# Design review: a nanobody against a hemerythrin-like protein

The target is a hemerythrin-like domain-containing protein from Ignavibacteriota, and the sequence shown may be one domain of it.

Target sequence: MQFLEWNDTYNIGVKEIDNQHRGLFDIISKLFTSRMVEPDGKYFFLTLNKFAEYAQVHFSTEERYMQEAQYPKFEEHQREHNLFIAQVLQYVREVQNKKPDIENKTLVFLKEWYLAHILGTDRDLEIFFKTKGFK

Starting nanobody: EVQLVESGGGTVQPGGSLRLSCEVSGTSVSNAFLGWDRQAPGKQRELVATIYPSGVELYADSVKGRFAISRDKDKNTVYLEMNNLKPEDTAVYYCDVMVINPRRRRARRSWGQGTQVTVSS

Predicted complex (target, then binder):
Amino acid sequence: MQFLEWNDTYNIGVKEIDNQHRGLFDIISKLFTSRMVEPDGKYFFLTLNKFAEYAQVHFSTEERYMQEAQYPKFEEHQREHNLFIAQVLQYVREVQNKKPDIENKTLVFLKEWYLAHILGTDRDLEIFFKTKGFK
Amino acid sequence: EVQLVESGGGTVQPGGSLRLSCEVSGTSVSNAFLGWDRQAPGKQRELVATIYPSGVELYADSVKGRFAISRDKDKNTVYLEMNNLKPEDTAVYYCDVMVINPRRRRARRSWGQGTQVTVSS
């Protein structure tokens, strides 16, 4: 299973958010390769925890920008963030408990979520920020 | 063109059950993000449940344990089973589908026209 190739069209035009989207991309890419390098799962677990922490920082950043701009869909967007974080934290627990096949399930979920977030939900945000002149 | 046809709404007493259906055409439910959202009067639309292409299911906290999303690949239909309904579940429920094209770096989301669910004694 392969993650994605980075493309600059994933950027939404707000530097801090774009840097963090690249950061999330890089951590997920490490997750996809880490289980081939260290099959006992310890490195995967630590990297997934780092991902969860970084994602929470990133969502706080996006939410701050949305609040400053008075984004009309703020609450809907925030609920998507909250649902995602809850699911990632559940996967962290399941990885820690060594549930069967959990690493593969986690990777599939993260890939699908990243696509939905970057190409779906954040495209609405990109359009809105362009009308407000955010950089 | 993706089209969504919802059915199964209605009026039910508290504690009752309903099943919503959404027939999808123009894309396969196997490869799409499928969801149900709802909007109560005077409130913003909120996500109720979603099922990912892989089969992962996510639920809003307010419905977790009471609602179940599912899909039928043969009928190209997505469902929402709603159990132990409460007055606060009263809303228009919308089916949605999102298809991602990674090559074009685009997602396309389509919505149904909604079906009313009313929970009242």
């Amino acid at each position: 299973m392969q993650f994605l190739e980075w493309n600059d069209t994933y950027n939404i035009g707000v530097k801090e958010i774009d840097n963090q989207h690249r950061g999330l991309f890089d951590i997920i890419s490490k997750l996809f390769t880490s289980r081939m390098v260290e099959p006992d799962g310890k490195y995967f677990f630590l990297t997934l925890n780092k991902f969860a922490e970084y994602a929470q920082v990133h969502f706080s950043t996006e939410e701050r920008y949305m609040q400053e701009a008075q984004y009309p869909k703020f609450e809907e967007h925030q609920r998507e963030h909250n649902l995602f974080i809850a699911q990632v934290l559940q996967y962290v627990r399941e990885v820690q408990n060594k549930k069967p096949d959990i690493e593969n399930k986690t990777l599939v979920f993260l890939k699908e979520w990243y696509l939905a977030h970057i190409l779906g939900t954040d495209r609405d945000l990109e359009i809105f920020f362009k009308t407000k002149g955010f950089k | 063109e993706v089209q969504l046809v919802e059915s199964g709404g209605g009026t039910v007493q508290p504690g009752g059950s309903l099943r919503l259906s959404c027939e999808v055409s123009g894309t396969s439910v196997s490869n799409a993000f499928l969801g149900w959202d709802r909007q109560a009067p005077g409130k913003q639309r909120e996500l109720v449940a979603t099922i990912y292409p892989s089969g992962v299911e996510l639920y809003a906290d307010s419905v977790k344990g009471r609602f179940a999303i599912s899909r039928d690949k043969d009928k190209n239909t997505v469902y929402l089973e709603m159990n132990n309904l409460k007055p606060e579940d009263t809303a228009v429920y919308y089916c949605d589908v999102m298809v991602i094209n990674p090559r074009r770096r685009r997602a396309r989301r389509s919505w149904g026209q909604g079906t009313q669910v009313t929970v009242s004694s």

Every structure and binding outcome here comes from computation, not experiment. Residues are numbered sequentially along each chain, not by an antibody scheme.

The starting design sits against a mostly helical surface. Its F33 in CDR1 and its Y52, P53 and S54 in CDR2 gather around target E112, while its V56 and L58 lie against target F109. CDR3 covers target L115, A116 and L119 and reaches target N7, T9 and Y10. The framework rests against target E75, R79 and L83. Each mutant is compared with its parent, the best design up to that point.

## The rim of the interface

E57L replaces a CDR2 glutamate that only grazes target Q87. By the model, the mutant is more likely to bind, and it becomes the parent. L57 has no lasting contact with the target, so contacts do not explain the gain.

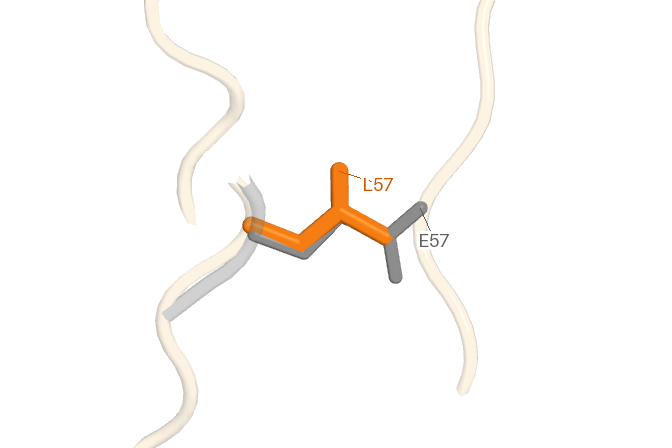
E57L, with the old side chain gray and the new one orange; target residues, blue in close-ups, are too distant to appear here. In every panel, a dashed line is a polar contact in that particular model; the text goes by what most predictions agree on, which may be fewer bonds.

R106K exchanges one positive CDR3 side chain for another where the loop brushes target L119. The model rates binding about as likely as before, and the parent stays. K106 keeps the faint contact. Elsewhere, binder R109 gains a salt bridge with target E80 and binder Q44 loses a hydrogen bond to the backbone of target P72, changes that may offset each other.

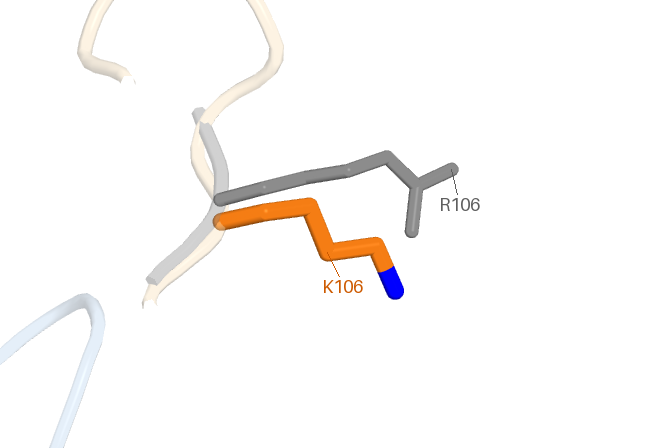
R106K, with no target residue near enough to draw.

## The helix face around target E112 and A116

Y52H changes a CDR2 tyrosine that lies against target F109, E112 and W113. This mutant is far less likely to bind, by the model. It cannot be placed reliably on the target, possibly because the smaller, more polar ring is a poor partner for the two aromatic residues.

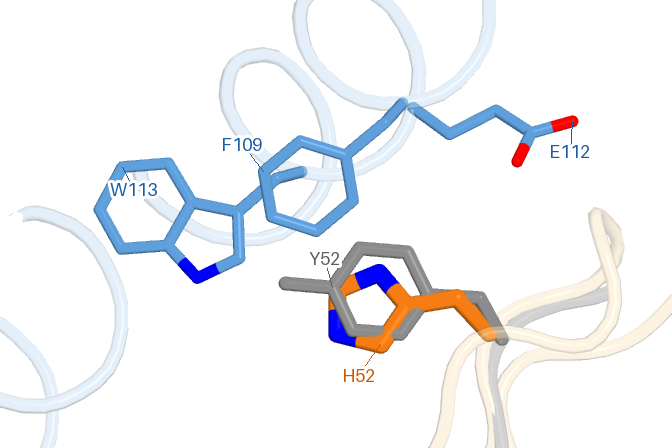
Y52H beside target F109, E112 and W113.

Y52F+S54R+Y59F removes the same tyrosine's hydroxyl, replaces a serine that hydrogen-bonds to target E112 through both backbone and side chain, and alters a CDR2 tyrosine that skims target L83. Predicted binding becomes far less likely, and no dependable arrangement emerges. Losing the serine's short hydrogen-bonding side chain is a plausible cause, but the three effects cannot be separated.

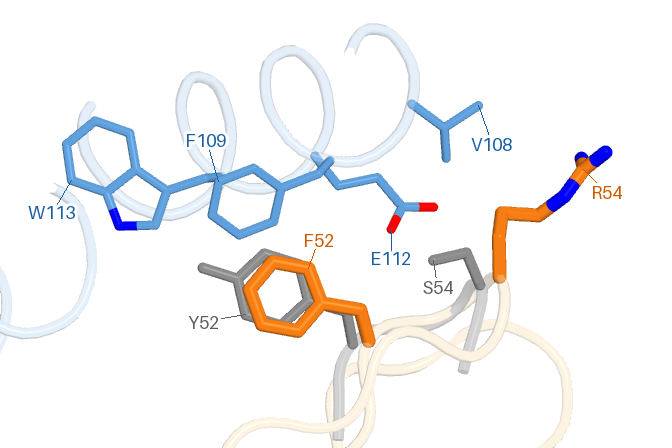
Y52F and S54R with target V108, F109, E112 and W113.

F33Y adds a hydroxyl to the CDR1 ring resting on target E112 and A116. The model finds this mutant more likely to bind, and Y33 is carried forward. The ring keeps both contacts and gains a hydrogen bond to the backbone of target E112. The benefit probably comes from adding a polar anchor without giving up any packing.

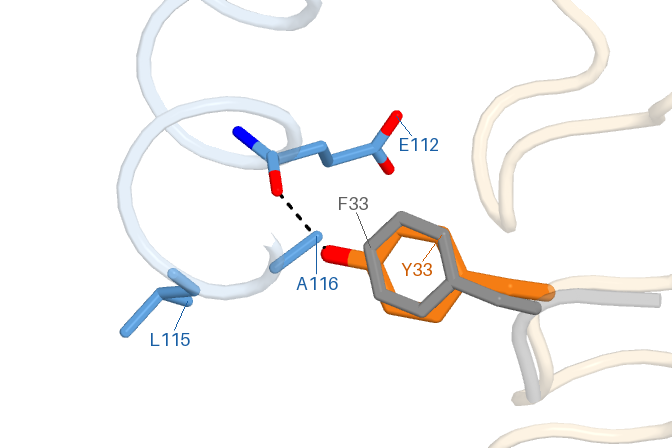
F33Y with target E112, L115 and A116.

M98F puts an aromatic ring in place of a CDR3 methionine that touches target A116. Binding is less likely, by the model, so methionine stays. F98 reaches target G120 as well as A116, but the wider contact does not pay. A flexible chain may fit over these small residues better than a rigid ring.

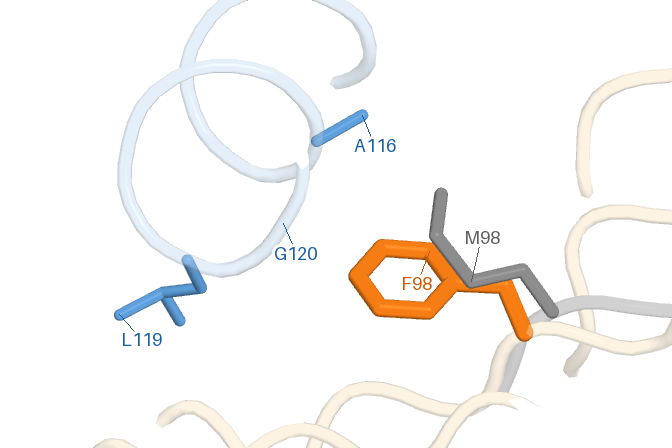
M98F with target A116, L119 and G120.

P53E replaces the CDR2 proline that leans on target E112. The model makes this mutant far less likely to bind. E53 brings its negative charge close to that of target E112, although binder R45 gains a backbone hydrogen bond to target R79. Repulsion probably contributes, and so may the loss of proline's constraint on the loop.

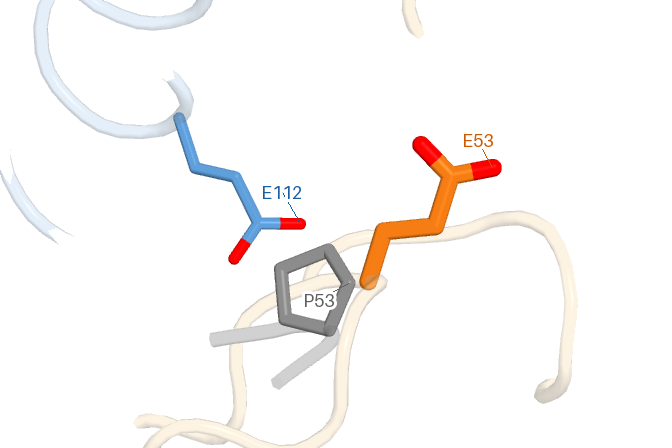
P53E next to target E112.

## The CDR3 loop and the CDR2 flank

R105G removes a CDR3 side chain that hydrogen-bonds to target N7 and lies against both it and target Y10. The mutant is more likely to bind, by the model, and takes over as parent. Backbone hydrogen bonds now run from binder G105 to target R123, binder P102 to target Y10, and binder R103 to target N7. Losing the bulky side chain seems to let the loop's main chain settle against the surface.

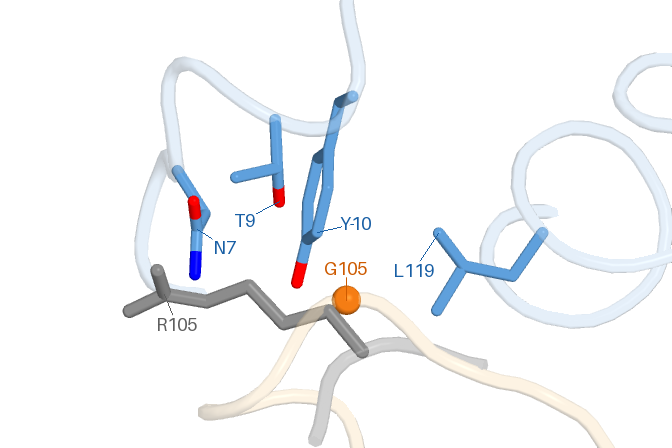
R105G with target N7, T9, Y10 and L119.

S54R+V56F+I100Y enlarges the serine bonded to target E112, a CDR2 valine in light contact with target Y91 and F109, and a CDR3 isoleucine seated on target L115 and A116. By the model, binding is far less likely. The complex is too uncertain to read contacts from. Crowding could be responsible, and S54R is shared with the earlier triple mutant, but neither isolates it.

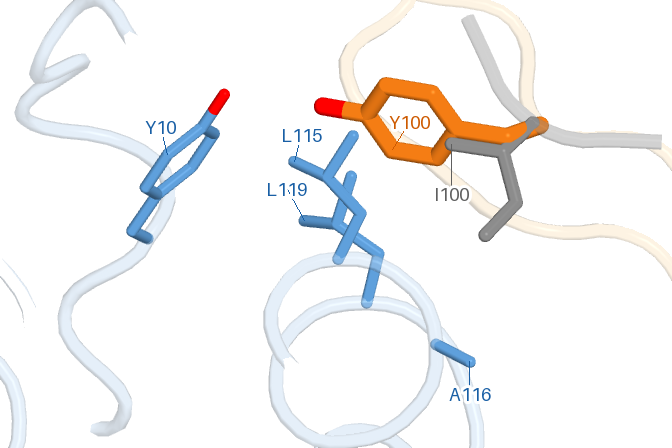
I100Y, laid onto the earlier design's pose, with target Y10, L115, A116 and L119.

L58I+R103A+R104E reshapes a CDR2 leucine touching target Q87 and F109 and replaces two CDR3 arginines. Binder R103 bonds to target N7 through its backbone, while binder R104 just brushes target N7 and T9. The model judges the mutant more likely to bind, and all three substitutions pass into the parent.

I58 keeps target F109 but leaves Q87, A103 retains the backbone bond, and E104 remains peripheral. Binder I100 loses its contact with target A116. These contacts offer no clear explanation. A less positive loop might help, but no single substitution can take the credit.

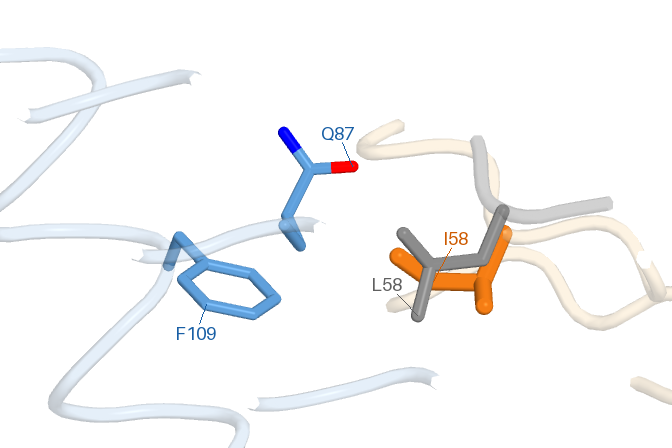
L58I with target Q87 and F109.

## The aromatic contacts and the patch at target L119

Y52H is now made in this parent, where the tyrosine still meets target F109, E112 and W113. The mutant is again far less likely to bind, by the model. This time H52 keeps all three neighbors and even adds a hydrogen bond to target E112. That suggests a polar bond cannot make up for tyrosine's larger aromatic surface.

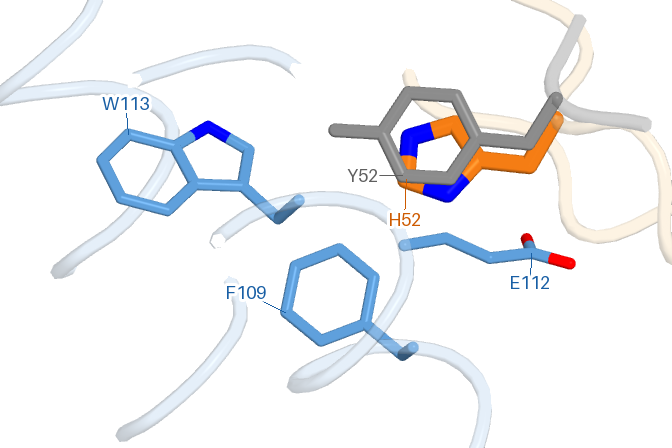
Y52H among target F109, E112 and W113.

N101L+G105S+A107P alters three CDR3 positions: an asparagine grazing target L119, the glycine whose backbone bonds to target R123, and an alanine resting on target L119. Binding comes out far less likely in the model. S105 and P107 preserve the old contacts, while L101 has no stable partner. Binder A103 loses its backbone bond to target N7, and binder R45 gains one to target R79. Removing glycine and adding proline both restrict the backbone, which may disturb the loop's fit.

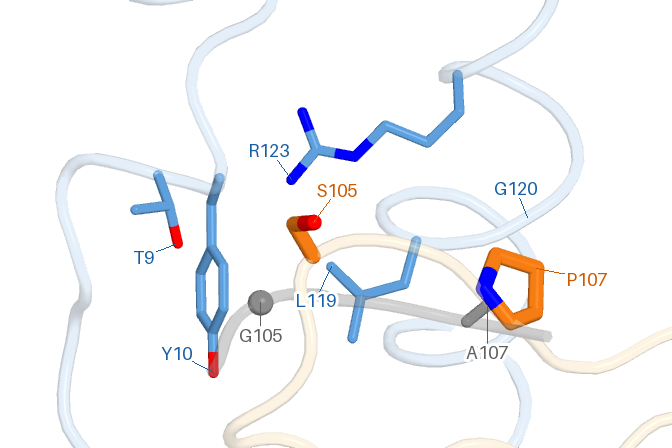
G105S and A107P with target T9, Y10, L119, G120 and R123.

Y33I replaces the CDR1 tyrosine that covers target E112 and A116 and bonds to the E112 backbone. The model rates the mutant far less likely to bind. I33 loses the bond and scarcely reaches either residue. New contacts from binder V56, I58 and I100 to target F109, L83 and A116, respectively, apparently cannot compensate for the missing ring and hydroxyl.

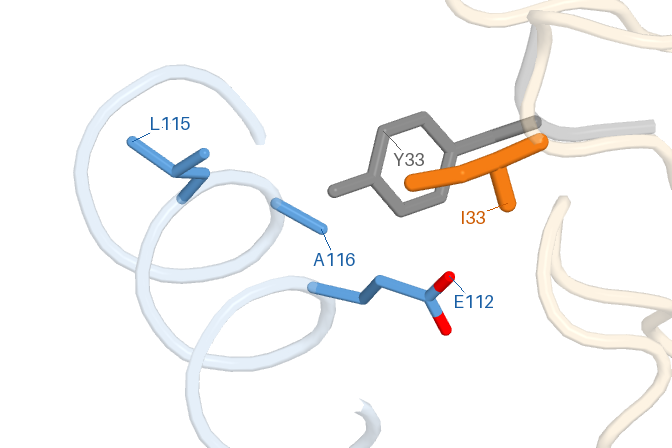
Y33I with target E112, L115 and A116.

## The CDR2 turn and the CDR3 contacts

S54R+Y59F+G105M changes the serine bonded to target E112, the tyrosine skimming target L83 and the glycine bonded to target R123. This combination is far less likely to bind, by the model, and has no trustworthy placement. All three mutants containing S54R share that result, which casts suspicion on the arginine. Here, restoring bulk at binder position 105 could also matter.

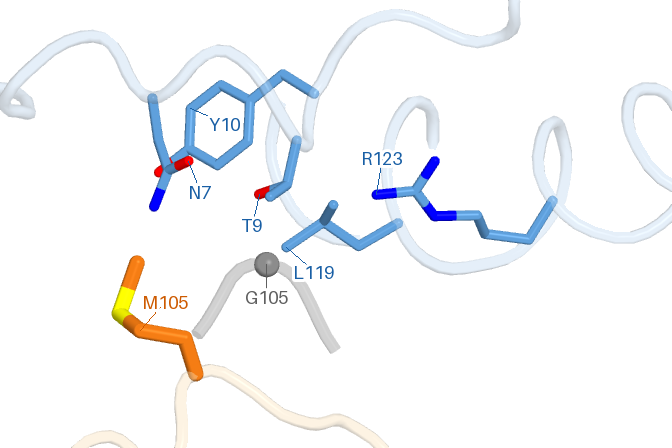
G105M, laid onto the earlier design's pose, with target N7, T9, Y10, L119 and R123.

P53K+S54N+A103Y replaces the proline and serine that meet target E112, along with the alanine whose backbone bonds to target N7. Modelled binding is far less likely, with the nanobody's position left unresolved. Lysine might be expected to suit a nearby glutamate, but any attraction may be outweighed by disruption of the turn or by the added tyrosine.

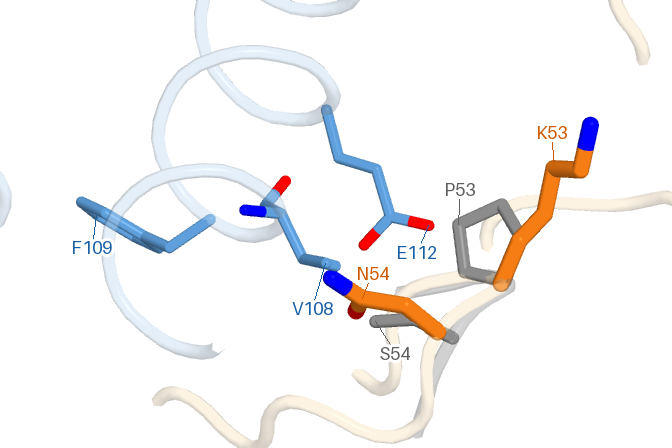
P53K and S54N, laid onto the earlier design's pose, with target V108, F109 and E112.

Y52N+I58L+I100K removes the ring against target F109, E112 and W113, restores leucine beside target F109, and replaces the isoleucine now lying on target L115 and L119. By the model, the mutant is far less likely to bind. No convincing complex is predicted. Leucine at binder position 58 was compatible with earlier parents, so the two polar substitutions at hydrophobic contacts are the likelier causes.

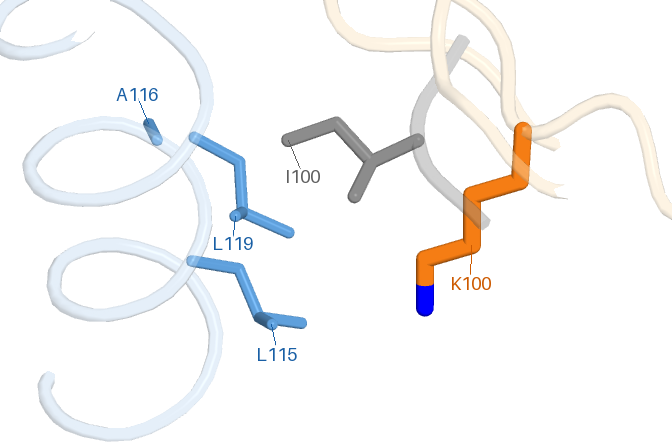
I100K, laid onto the earlier design's pose, with target L115, A116 and L119.

P53L substitutes an uncharged side chain for the proline against target E112. The model finds binding far less likely. L53 makes only glancing contact with that glutamate, although binder I100 regains target A116. Since leucine and glutamate both fare poorly here, proline's shape and rigidity probably matter beyond any effect of charge.

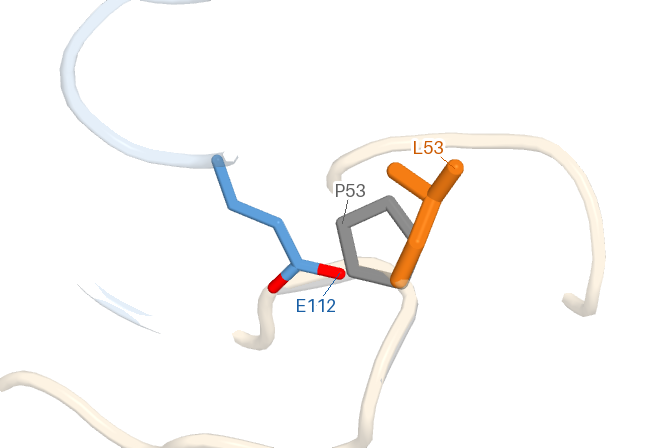
P53L beside target E112.

## The whole interface

The best design is the parent established by L58I+R103A+R104E. It carries F33Y+E57L+L58I+R103A+R104E+R105G and, by the model, is far more likely to bind than the starting nanobody. Its interface is predicted with confidence.

Final sequence: EVQLVESGGGTVQPGGSLRLSCEVSGTSVSNAYLGWDRQAPGKQRELVATIYPSGVLIYADSVKGRFAISRDKDKNTVYLEMNNLKPEDTAVYYCDVMVINPAEGRARRSWGQGTQVTVSS

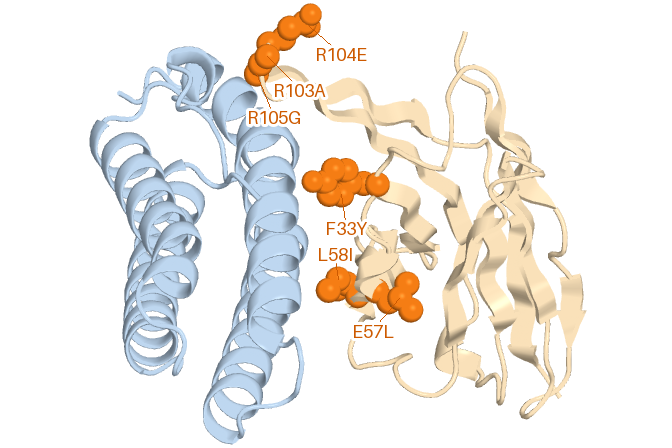
The final complex, with the target pale blue, the binder pale orange and the side chains that differ from the start as orange spheres.

The predictions favor a binder that closely surrounds target E112. That means tyrosine at binder position 33 for packing and a bond to the target backbone, tyrosine at 52 against target F109 and W113, and proline at 53. A small hydrogen-bonding serine at 54 also appears preferred, though it is only ever changed alongside other residues.

Around this center, the favored design keeps nonpolar, nonaromatic side chains: binder I58 on target F109, M98 on target A116, I100 on target L115 and L119, and A107 on target L119. CDR3 meets target N7, Y10 and R123 through its backbone, with glycine preferred at binder position 105. At the edge, framework Q44 bonds to the backbone of target P72, and framework R45 pairs with target E76.

The predictions argue against shrinking the binder's tyrosines at 33 and 52, replacing its P53, placing a negative charge beside target E112, or putting phenylalanine at binder position 98. Less directly, they also disfavor arginine at binder position 54, a charge against target L115 and L119, and a stiffer CDR3.